Target, a bacterial DUF4177 domain-containing protein: MKWEYCTLEWLWNSSQIKINYPSGNEKLSQGSYNEIVNTLNELGAEGWESVNCVSGGNWLFWTLKRGF

Starting binder, an antibody Fv: VH: QVQLVQSGAEVKKPGSSVKVSCKASGGTFKDSPISWVRQAPGQGLEWMGWIFPVFRMTNYAQKFQGRVIITADESSNTAYMELNSLKSEDTAVYYCAKHLVGPSGDGGSGGVSIEVIWGQGTMVTVSS VL: DIVLTQTPLSLPVSLGDQASISCRSSQSLLYWLGDNLVHWYLQKPGQSPKLLIYKASNRASGVPDRFSGSGSGTDFTLKISRVEAEDLGVYFCSQAVSRDGETFGAGTKLELK

The two are predicted to dock like this:
């Protein structure tokens, strides 16, 4: 089983969202809880599963994986 | 409309603890963070930490790490901040604040708006 | 740590004056999507702070258009085109970018001459 990883960053205090794909591509967006949930669900539909979420003072940070 | 109502003023001795409550009404409790910020008399604002109830996550300012505990009770829509080992310099007004995001009517900030709703503040006096 | 330096610390005015308050950051607050992650608050005497301006230049709900914010990177300005009595109080800037948490400027007290 091989895994690839992406990350999802949310600056919740400023409503900024960034996905970092293993390709090096980034996707930027904005939103509150509803948009972060939508983003997680879209990643889930692409086969990504959340591994961990950690916090900083103004942000949340997810690591996600999928098999390939 | 979201409102935050905090518990009443407290007078404490050094070495004791205080637990301040912050009850939210109007809107959804668990889907946005609740921060705690204090203000010593005649001084500025100092962020202490936050809780994000739906994710069951907290983050504490380094200055307060080990002394502060922030919790939430989703059944009562209430957040709590407990500060241990009180000192005279902990005398301050303690505020809770809830961070909300909504649609922007004019597309400002990429079609979102930001709102921060503050509680009325709780005076905690630590006197020896 | 991101340090925010406000000037002046006290700003005496007459009603109807234009007021200008500066916030300088020790690090750039320009971030993703071209946004500057600085907020402005007003704390009137005996009251909780209230958000006035978010992301450097956007007025919060219910804030009159005599308030405006500008700036980019490290230098930010809050302006009041014609000061009214209800505008008196202490103005704070804050940064919302640090992973170590929000920090606030020391405040600028807007008061009558």
């Amino acid at each position: 089983m091989k895994w690839e990883y992406c990350t999802l960053e949310w600056l919740w205090n400023s409503s900024q969202i960034k996905i970092n794909y293993p390709s090096g591509n980034e996707k930027l967006s904005q939103g509150s809880y509803n948009e972060i949930v939508n983003t997680l669900n879209e990643l889930g539909a692409e086969g990504w599963e959340s591994v961990n979420c950690v916090s900083g003072g103004n942000w949340l940070f997810w690591t996600l994986k999928r098999g390939f | 409309q979201v409102q935050l109502v905090q518990s009443g003023a407290e007078v404490k001795k050094p070495g004791s603890s205080v637990k301040v409550s912050c009850k939210a009404s109007g809107g959804t409790f668990k889907d946005s963070p609740i921060s705690w910020v204090r203000q010593a008399p005649g001084q500025g604002l100092e962020w202490m930490g936050w809780i994000f109830p739906v994710f069951r996550m907290t983050n504490y300012a380094q200055k307060f790490q080990g002394r502060v505990i922030i919790t939430a009770d989703e059944s009562s829509n209430t957040a709590y901040m407990e500060l241990n080992s009180l000192k005279s310099e902990d005398t301050a007004v303690y505020y809770c604040a809830k961070h909300l995001v909504g649609p922007s009517g004019d597309g400002g900030s990429g079609g979102v708006s930001i709102e921060v709703i503050w509680g009325q503040g709780t005076m905690v006096t630590v006197s020896s | 740590d991101i340090v925010l330096t406000q000037t002046p610390l006290s700003l005496p005015v007459s009603l109807g004056d234009q007021a200008s308050i500066s916030c300088r950051s020790s690090q750039s607050l320009l971030y993703w999507l071209g946004d500057n992650l600085v907020h402005w608050y007003l704390q009137k005497p005996g009251q909780s702070p209230k958000l006035l301006i978010y992301k450097a230049s956007n007025r919060a709900s219910g804030v009159p258009d005599r308030f405006s914010g500008s700036g980019s990177g490290t230098d930010f300005t809050l302006k009041i085109s014609r000061v009214e009595a209800e505008d008196l109080g202490v103005y704070f800037c804050s940064q919302a970018v640090s992973r170590d948490g929000e920090t606030f400027g020391a405040g600028t007290k807007l008061e009558l001459k």

The site includes a strand and loop from Glu9 to Lys18, a stretch from Leu28 to helical Tyr33, and a hairpin from Cys53 to Trp62. Binder residues are marked HC (heavy chain) or LC (light chain) and numbered sequentially along each; unmarked residues are the target's. All structures and binding effects here are model predictions, so experiments might disagree. Each step edits the parent sequence, the best design so far.

Problem: HC Phe52, in CDR-H2, rests on Trp10 and Leu60. LC Ala96, in CDR-L3, touches Asn13 and hydrogen-bonds to Ser14 through its backbone. Do HC Phe52Ile and LC Ala96Gln strengthen predicted binding?

Solution: No, predicted binding weakens. The isoleucine adds Trp12, but the glutamine trades the Ser14 bond for backbone bonds to Asn13 and Asn58. Either edit could be responsible.

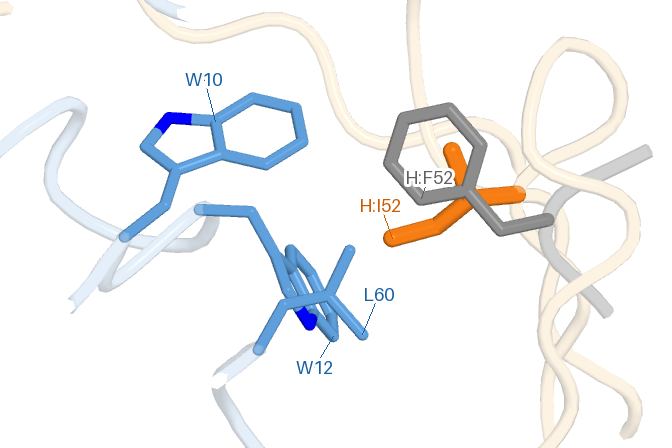
HC Phe52Ile beside Trp10, Trp12 and Leu60, with the old side chain gray, the new one orange and target residues blue. The close-ups each come from a single predicted structure, whose polar contacts are dashed; a bond that most other predictions lack is treated as absent in the text.

Problem: In CDR-H3, the HC Ser109 backbone bonds to Gln30, while HC Ser113 has no steady contact. Is the HC Ser109Gly, HC Ser113Ile variant a stronger or weaker predicted binder?

Solution: Neither; it is modelled as equivalent. Neither new residue holds the target, suggesting the Gln30 bond is dispensable.

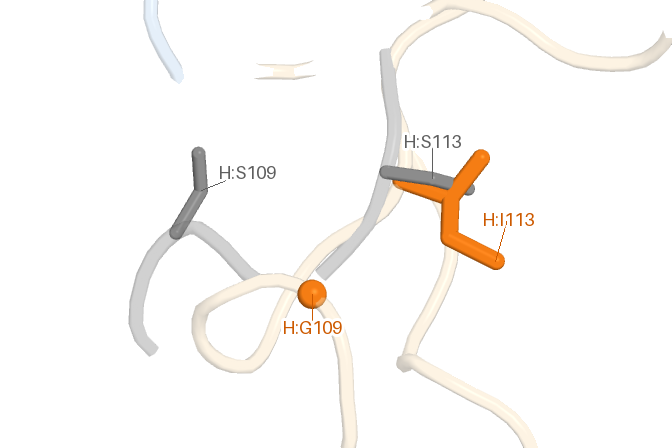
HC Ser109Gly and HC Ser113Ile, with the old binder overlaid on the new pose and no target residue close enough to draw.

Problem: HC Phe52 lies against Trp10 and Leu60. How is predicted binding affected by HC Phe52Met?

Solution: Positively, and this becomes the parent sequence. Methionine keeps Trp10 and reaches Tyr33, while HC Trp50 picks up Leu60. A flexible hydrophobic chain may fit among these aromatics better than a rigid ring.

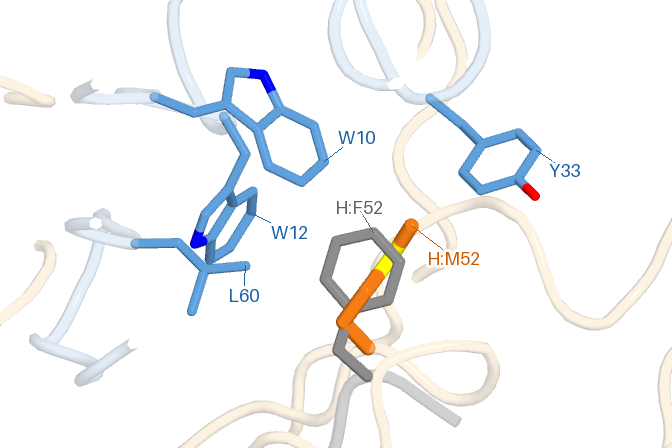
HC Phe52Met with Trp10, Trp12, Tyr33 and Leu60.

Problem: In CDR-L1, LC Leu33 contacts Leu28 and Gln30, and LC Asp35 bonds to Gln16. Would LC Leu33Asn and LC Asp35Asn likely compromise the modelled hold?

Solution: Yes, severely in the model. LC Asn33 takes over the Gln16 bond, LC Asn35 only grazes Ser14, and LC Trp32 loses Glu9 and Ile17. The loop may sit less well, though the edits cannot be separated.

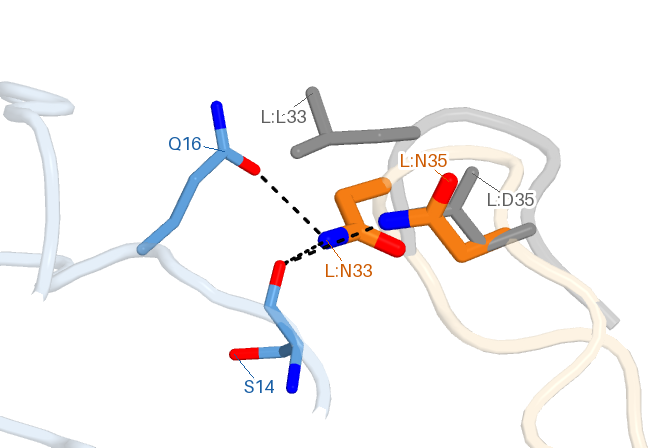
LC Leu33Asn and LC Asp35Asn near Ser14 and Gln16, with the old binder overlaid on the new pose.

Problem: HC Ser109 and LC Ser98 bond through their backbones to Gln30 and Asn58, respectively. Do HC Ser109Asp and LC Ser98Glu strengthen computed binding?

Solution: No, computed binding stays roughly where it was. Both bonds go and neither acid finds a firm partner, but a new backbone bond from LC Ala96 to Asn58 may compensate.

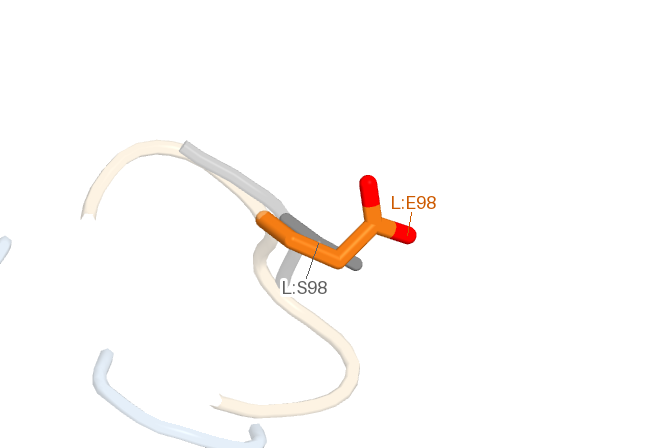
LC Ser98Glu, with no target residue near enough to show.

Problem: HC Ser35, in CDR-H1, brushes Trp12. LC Lys55, in CDR-L2, lies against Ser14 and bonds to its backbone and to Gln30. Do HC Ser35Asn and LC Lys55Leu make a stronger or weaker predicted binder?

Solution: A weaker one in the model, so both are dropped. The asparagine still only brushes Trp12. Leucine keeps touching Ser14 but cannot replace lysine's hydrogen bonds, a plausible cost on this polar patch.

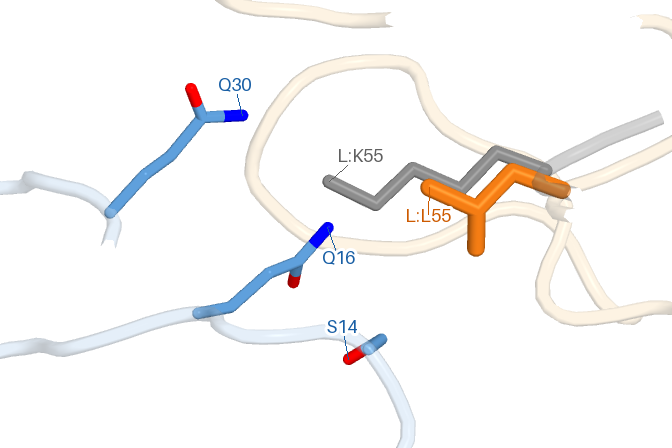
LC Lys55Leu with Ser14, Gln16 and Gln30.

Problem: LC Tyr31, in CDR-L1, leans on Leu11, and LC Gln95 skims Asn58. How do LC Tyr31Ile and LC Gln95Arg affect expected binding?

Solution: Negatively. Neither replacement makes steady contact. Isoleucine may lack the ring's reach toward Leu11, although the arginine could also contribute.

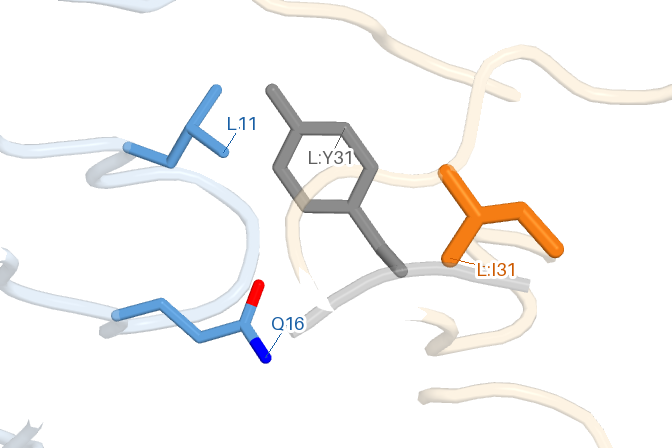
LC Tyr31Ile near Leu11 and Gln16.

Problem: HC Met52 touches Trp10 and Tyr33, and LC Tyr31 touches Leu11. Would HC Met52Ile and LC Tyr31Arg likely compromise the hold?

Solution: Yes, the predicted hold is far weaker. Isoleucine meets only Leu60, and arginine finds no lasting partner. Giving up hydrophobic packing on both chains probably explains the drop.

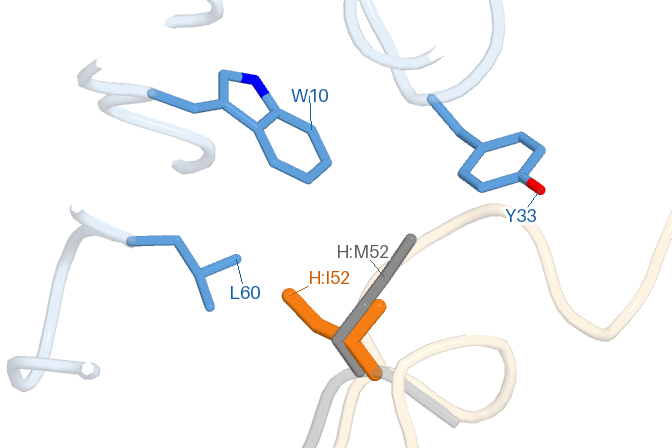
HC Met52Ile with Trp10, Tyr33 and Leu60.

Problem: LC Asp100, in CDR-L3, just grazes Gly57. Does LC Asp100Met strengthen modelled binding?

Solution: No, modelled binding is about the same, and the parent sequence stays. Methionine grazes Gly57 too, so this position seems too peripheral for its charge to matter.

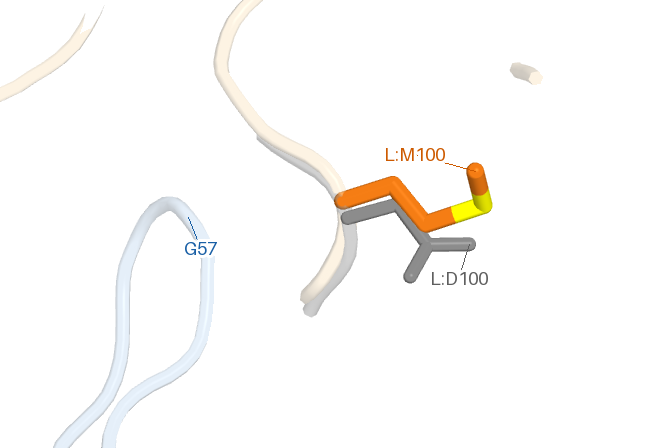
LC Asp100Met beside Gly57.

Problem: HC Val54 rests on Tyr33, and LC His39 bonds to the Asn13 backbone. Is the HC Val54Thr, LC His39Arg variant predicted to be stronger or weaker?

Solution: Weaker, by prediction. Threonine keeps Tyr33, and arginine even adds a bond to the Asn13 side chain. Burying a hydroxyl or a bulky charge may cost more than that bond returns.

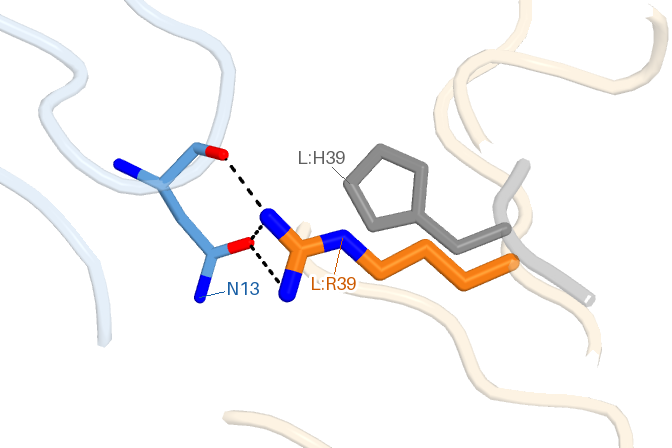
LC His39Arg beside Asn13.

Problem: LC Leu33 contacts Leu28 and Gln30, and the LC Ser98 backbone bonds to Asn58. How is computed binding affected by LC Leu33Gly and LC Ser98Gly?

Solution: Positively; both enter the parent sequence. LC Gly33 hardly reaches Leu28 and LC Gly98 has no steady contact, so contacts do not explain the gain. Glycine may let one or both loops adopt a less strained shape.

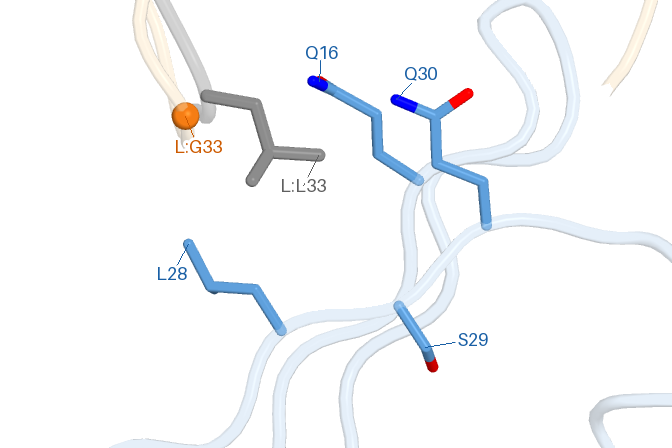
LC Leu33Gly near Gln16, Leu28, Ser29 and Gln30.

Problem: HC Val112, in CDR-H3, meets Gln30, while LC Ala96 sits against Asn13 and Asn58. Would HC Val112Leu and LC Ala96Arg likely compromise the computed hold?

Solution: Yes, they are predicted to weaken it greatly. Leucine shifts to Ser15 and Gly31, and the arginine's backbone bonds to Asn13 and Asn58. Meanwhile, HC Met52 loses Tyr33 and HC Ile114 loses Ser14. Extra bulk may unseat the binder, consistent with the earlier pair containing LC Ala96Gln.

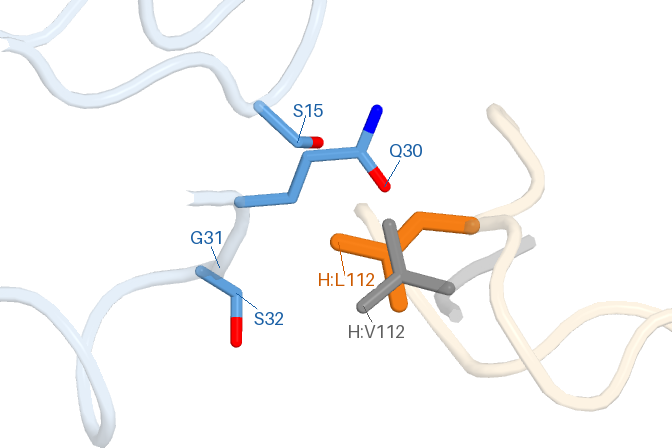
HC Val112Leu with Ser15, Gln30, Gly31 and Ser32.

Problem: HC Pro33, in CDR-H1, nestles against Trp10 and Trp12. Does HC Pro33Asp strengthen predicted binding?

Solution: No, predicted binding gets much weaker. Aspartate keeps only Trp12, and CDR-H2 loses bonds to Ser55 and Gly56. A carboxylate is probably costly to bury beside tryptophans, which suit proline's nonpolar ring.

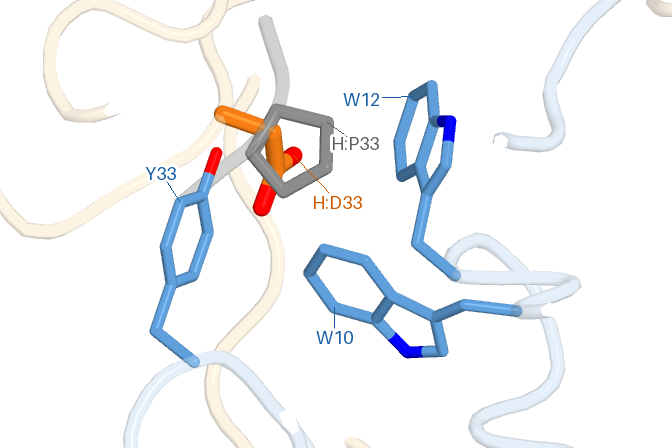
HC Pro33Asp with Trp10, Trp12 and Tyr33.

Problem: HC His99, in CDR-H3, touches Trp12. LC Trp32 covers Glu9, Leu11, Gln16, Ile17, Lys18 and Leu28, with a backbone bond to Gln16. Do HC His99Asn and LC Trp32Ser give a stronger or weaker modelled binder?

Solution: A stronger one in the model, and the new parent sequence. Asparagine keeps Trp12, serine bonds to Lys18 and touches Leu28, and HC Trp47 and HC Trp50 gain Asn58. A small polar residue may suit this partly charged surface, but neither edit can take the credit alone.

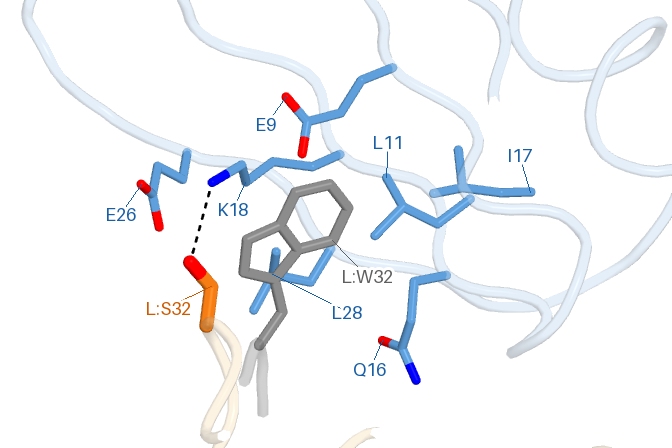
LC Trp32Ser with target residues including Glu9, Leu11, Gln16, Lys18 and Leu28.

Problem: In CDR-H2, HC Trp50 spans Trp12, Ser55 and Gly57 through Leu60, and HC Asn59 touches Gly56. Both bond to the Gly57 backbone. How do HC Trp50Phe and HC Asn59Asp affect predicted binding?

Solution: They don't, really, so neither is kept. Phenylalanine retains Trp12, Ser55 and Gly57 without the bond, while aspartate keeps its Gly57 bond and adds Ser55. The essential contacts may survive, or the effects may cancel.

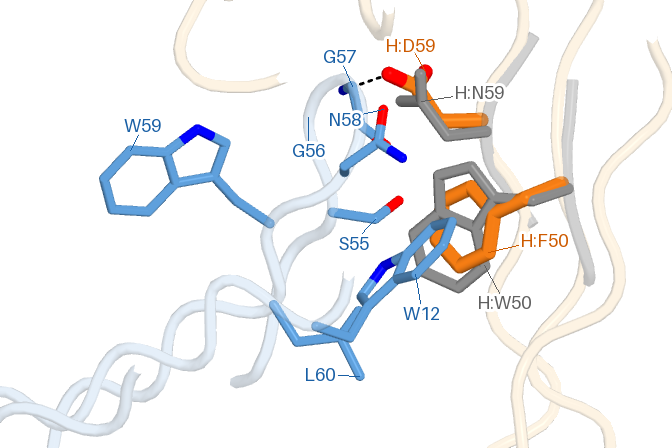
HC Trp50Phe and HC Asn59Asp with Trp12 and the stretch from Ser55 to Leu60.

Problem: HC Asn59 lies on Gly56 and bonds to the Gly57 backbone. Would HC Asn59Thr likely compromise the expected hold?

Solution: Yes, the expected hold loosens. Threonine bonds to Ser55 and the Gly56 backbone instead, and HC Trp47 and HC Trp50 lose Asn58. Reaching Gly57, as both asparagine and aspartate do, may seat the hairpin better.

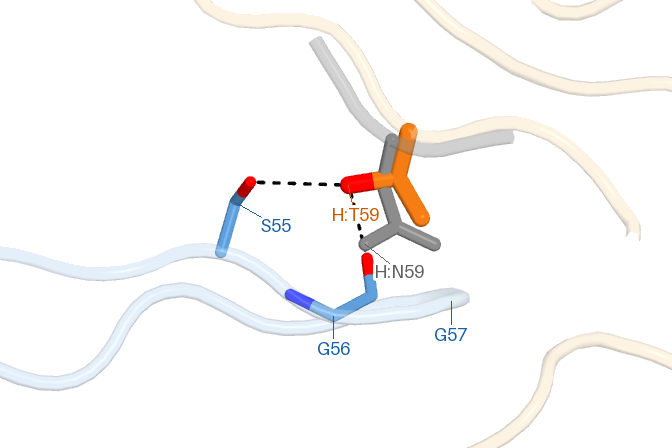
HC Asn59Thr with Ser55, Gly56 and Gly57.

Problem: LC Tyr31 now bonds to Glu9 and rests on Leu11 and Gln16. Does LC Tyr31Gln strengthen computed binding?

Solution: No, computed binding falls sharply. Glutamine bonds only to Ser14, and HC Asn99 loses Trp12. Like isoleucine and arginine, it fails to pack on Leu11, suggesting that tyrosine's ring matters.

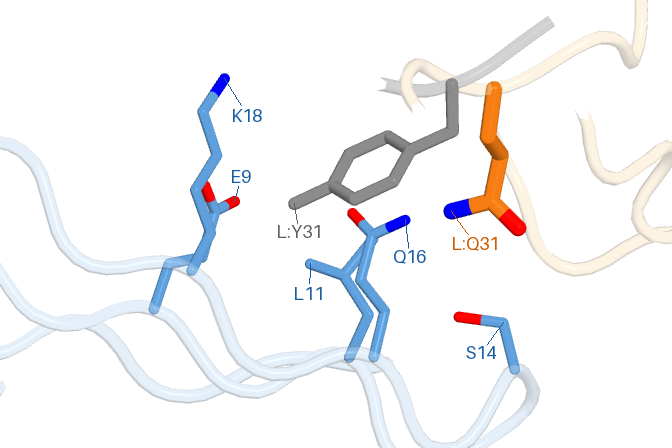
LC Tyr31Gln near Glu9, Leu11, Ser14, Gln16 and Lys18.

The best design carries HC Phe52Met, HC His99Asn, LC Trp32Ser, LC Leu33Gly and LC Ser98Gly. It is predicted to bind far better than the start, with a confidently modelled interface.

Final sequence: VH: QVQLVQSGAEVKKPGSSVKVSCKASGGTFKDSPISWVRQAPGQGLEWMGWIMPVFRMTNYAQKFQGRVIITADESSNTAYMELNSLKSEDTAVYYCAKNLVGPSGDGGSGGVSIEVIWGQGTMVTVSS VL: DIVLTQTPLSLPVSLGDQASISCRSSQSLLYSGGDNLVHWYLQKPGQSPKLLIYKASNRASGVPDRFSGSGSGTDFTLKISRVEAEDLGVYFCSQAVGRDGETFGAGTKLELK

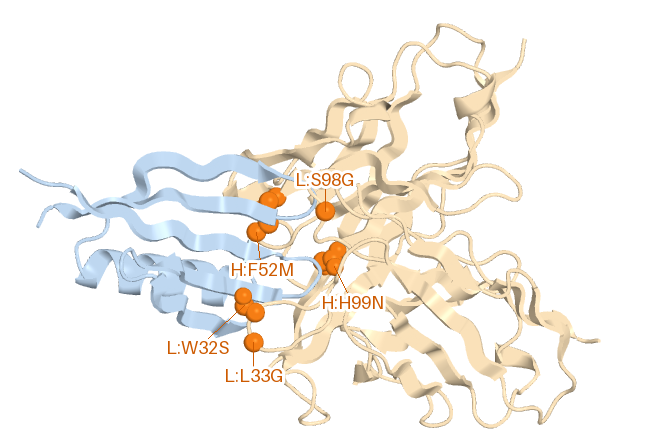
The final complex, with the target pale blue, the binder pale orange and changed side chains as orange spheres.

The predictions favor nonpolar side chains against Trp10, Trp12, Tyr33 and Leu60, supplied by HC Pro33, HC Met52, HC Val54 and HC Phe55. At the hairpin, they favor an aromatic at HC 50 and a residue at HC 59 that can bond to the Gly57 backbone. On the light chain, they favor Tyr at LC 31 against Leu11 and Glu9, followed by small residues at LC 32 and 33. They also favor keeping LC Asp35, LC His39 and LC Lys55 as polar partners for Asn13, Ser14, Gln16 and Gln30, though that evidence comes from paired edits.

The predictions argue against aspartate at HC 33, threonine at HC 59, replacing LC Tyr31 and, less certainly, bulk at LC 96 or isoleucine at HC 52. HC 109, HC 113 and LC 100 appear tolerant. On this target, additional contacts alone do not promise better predicted binding.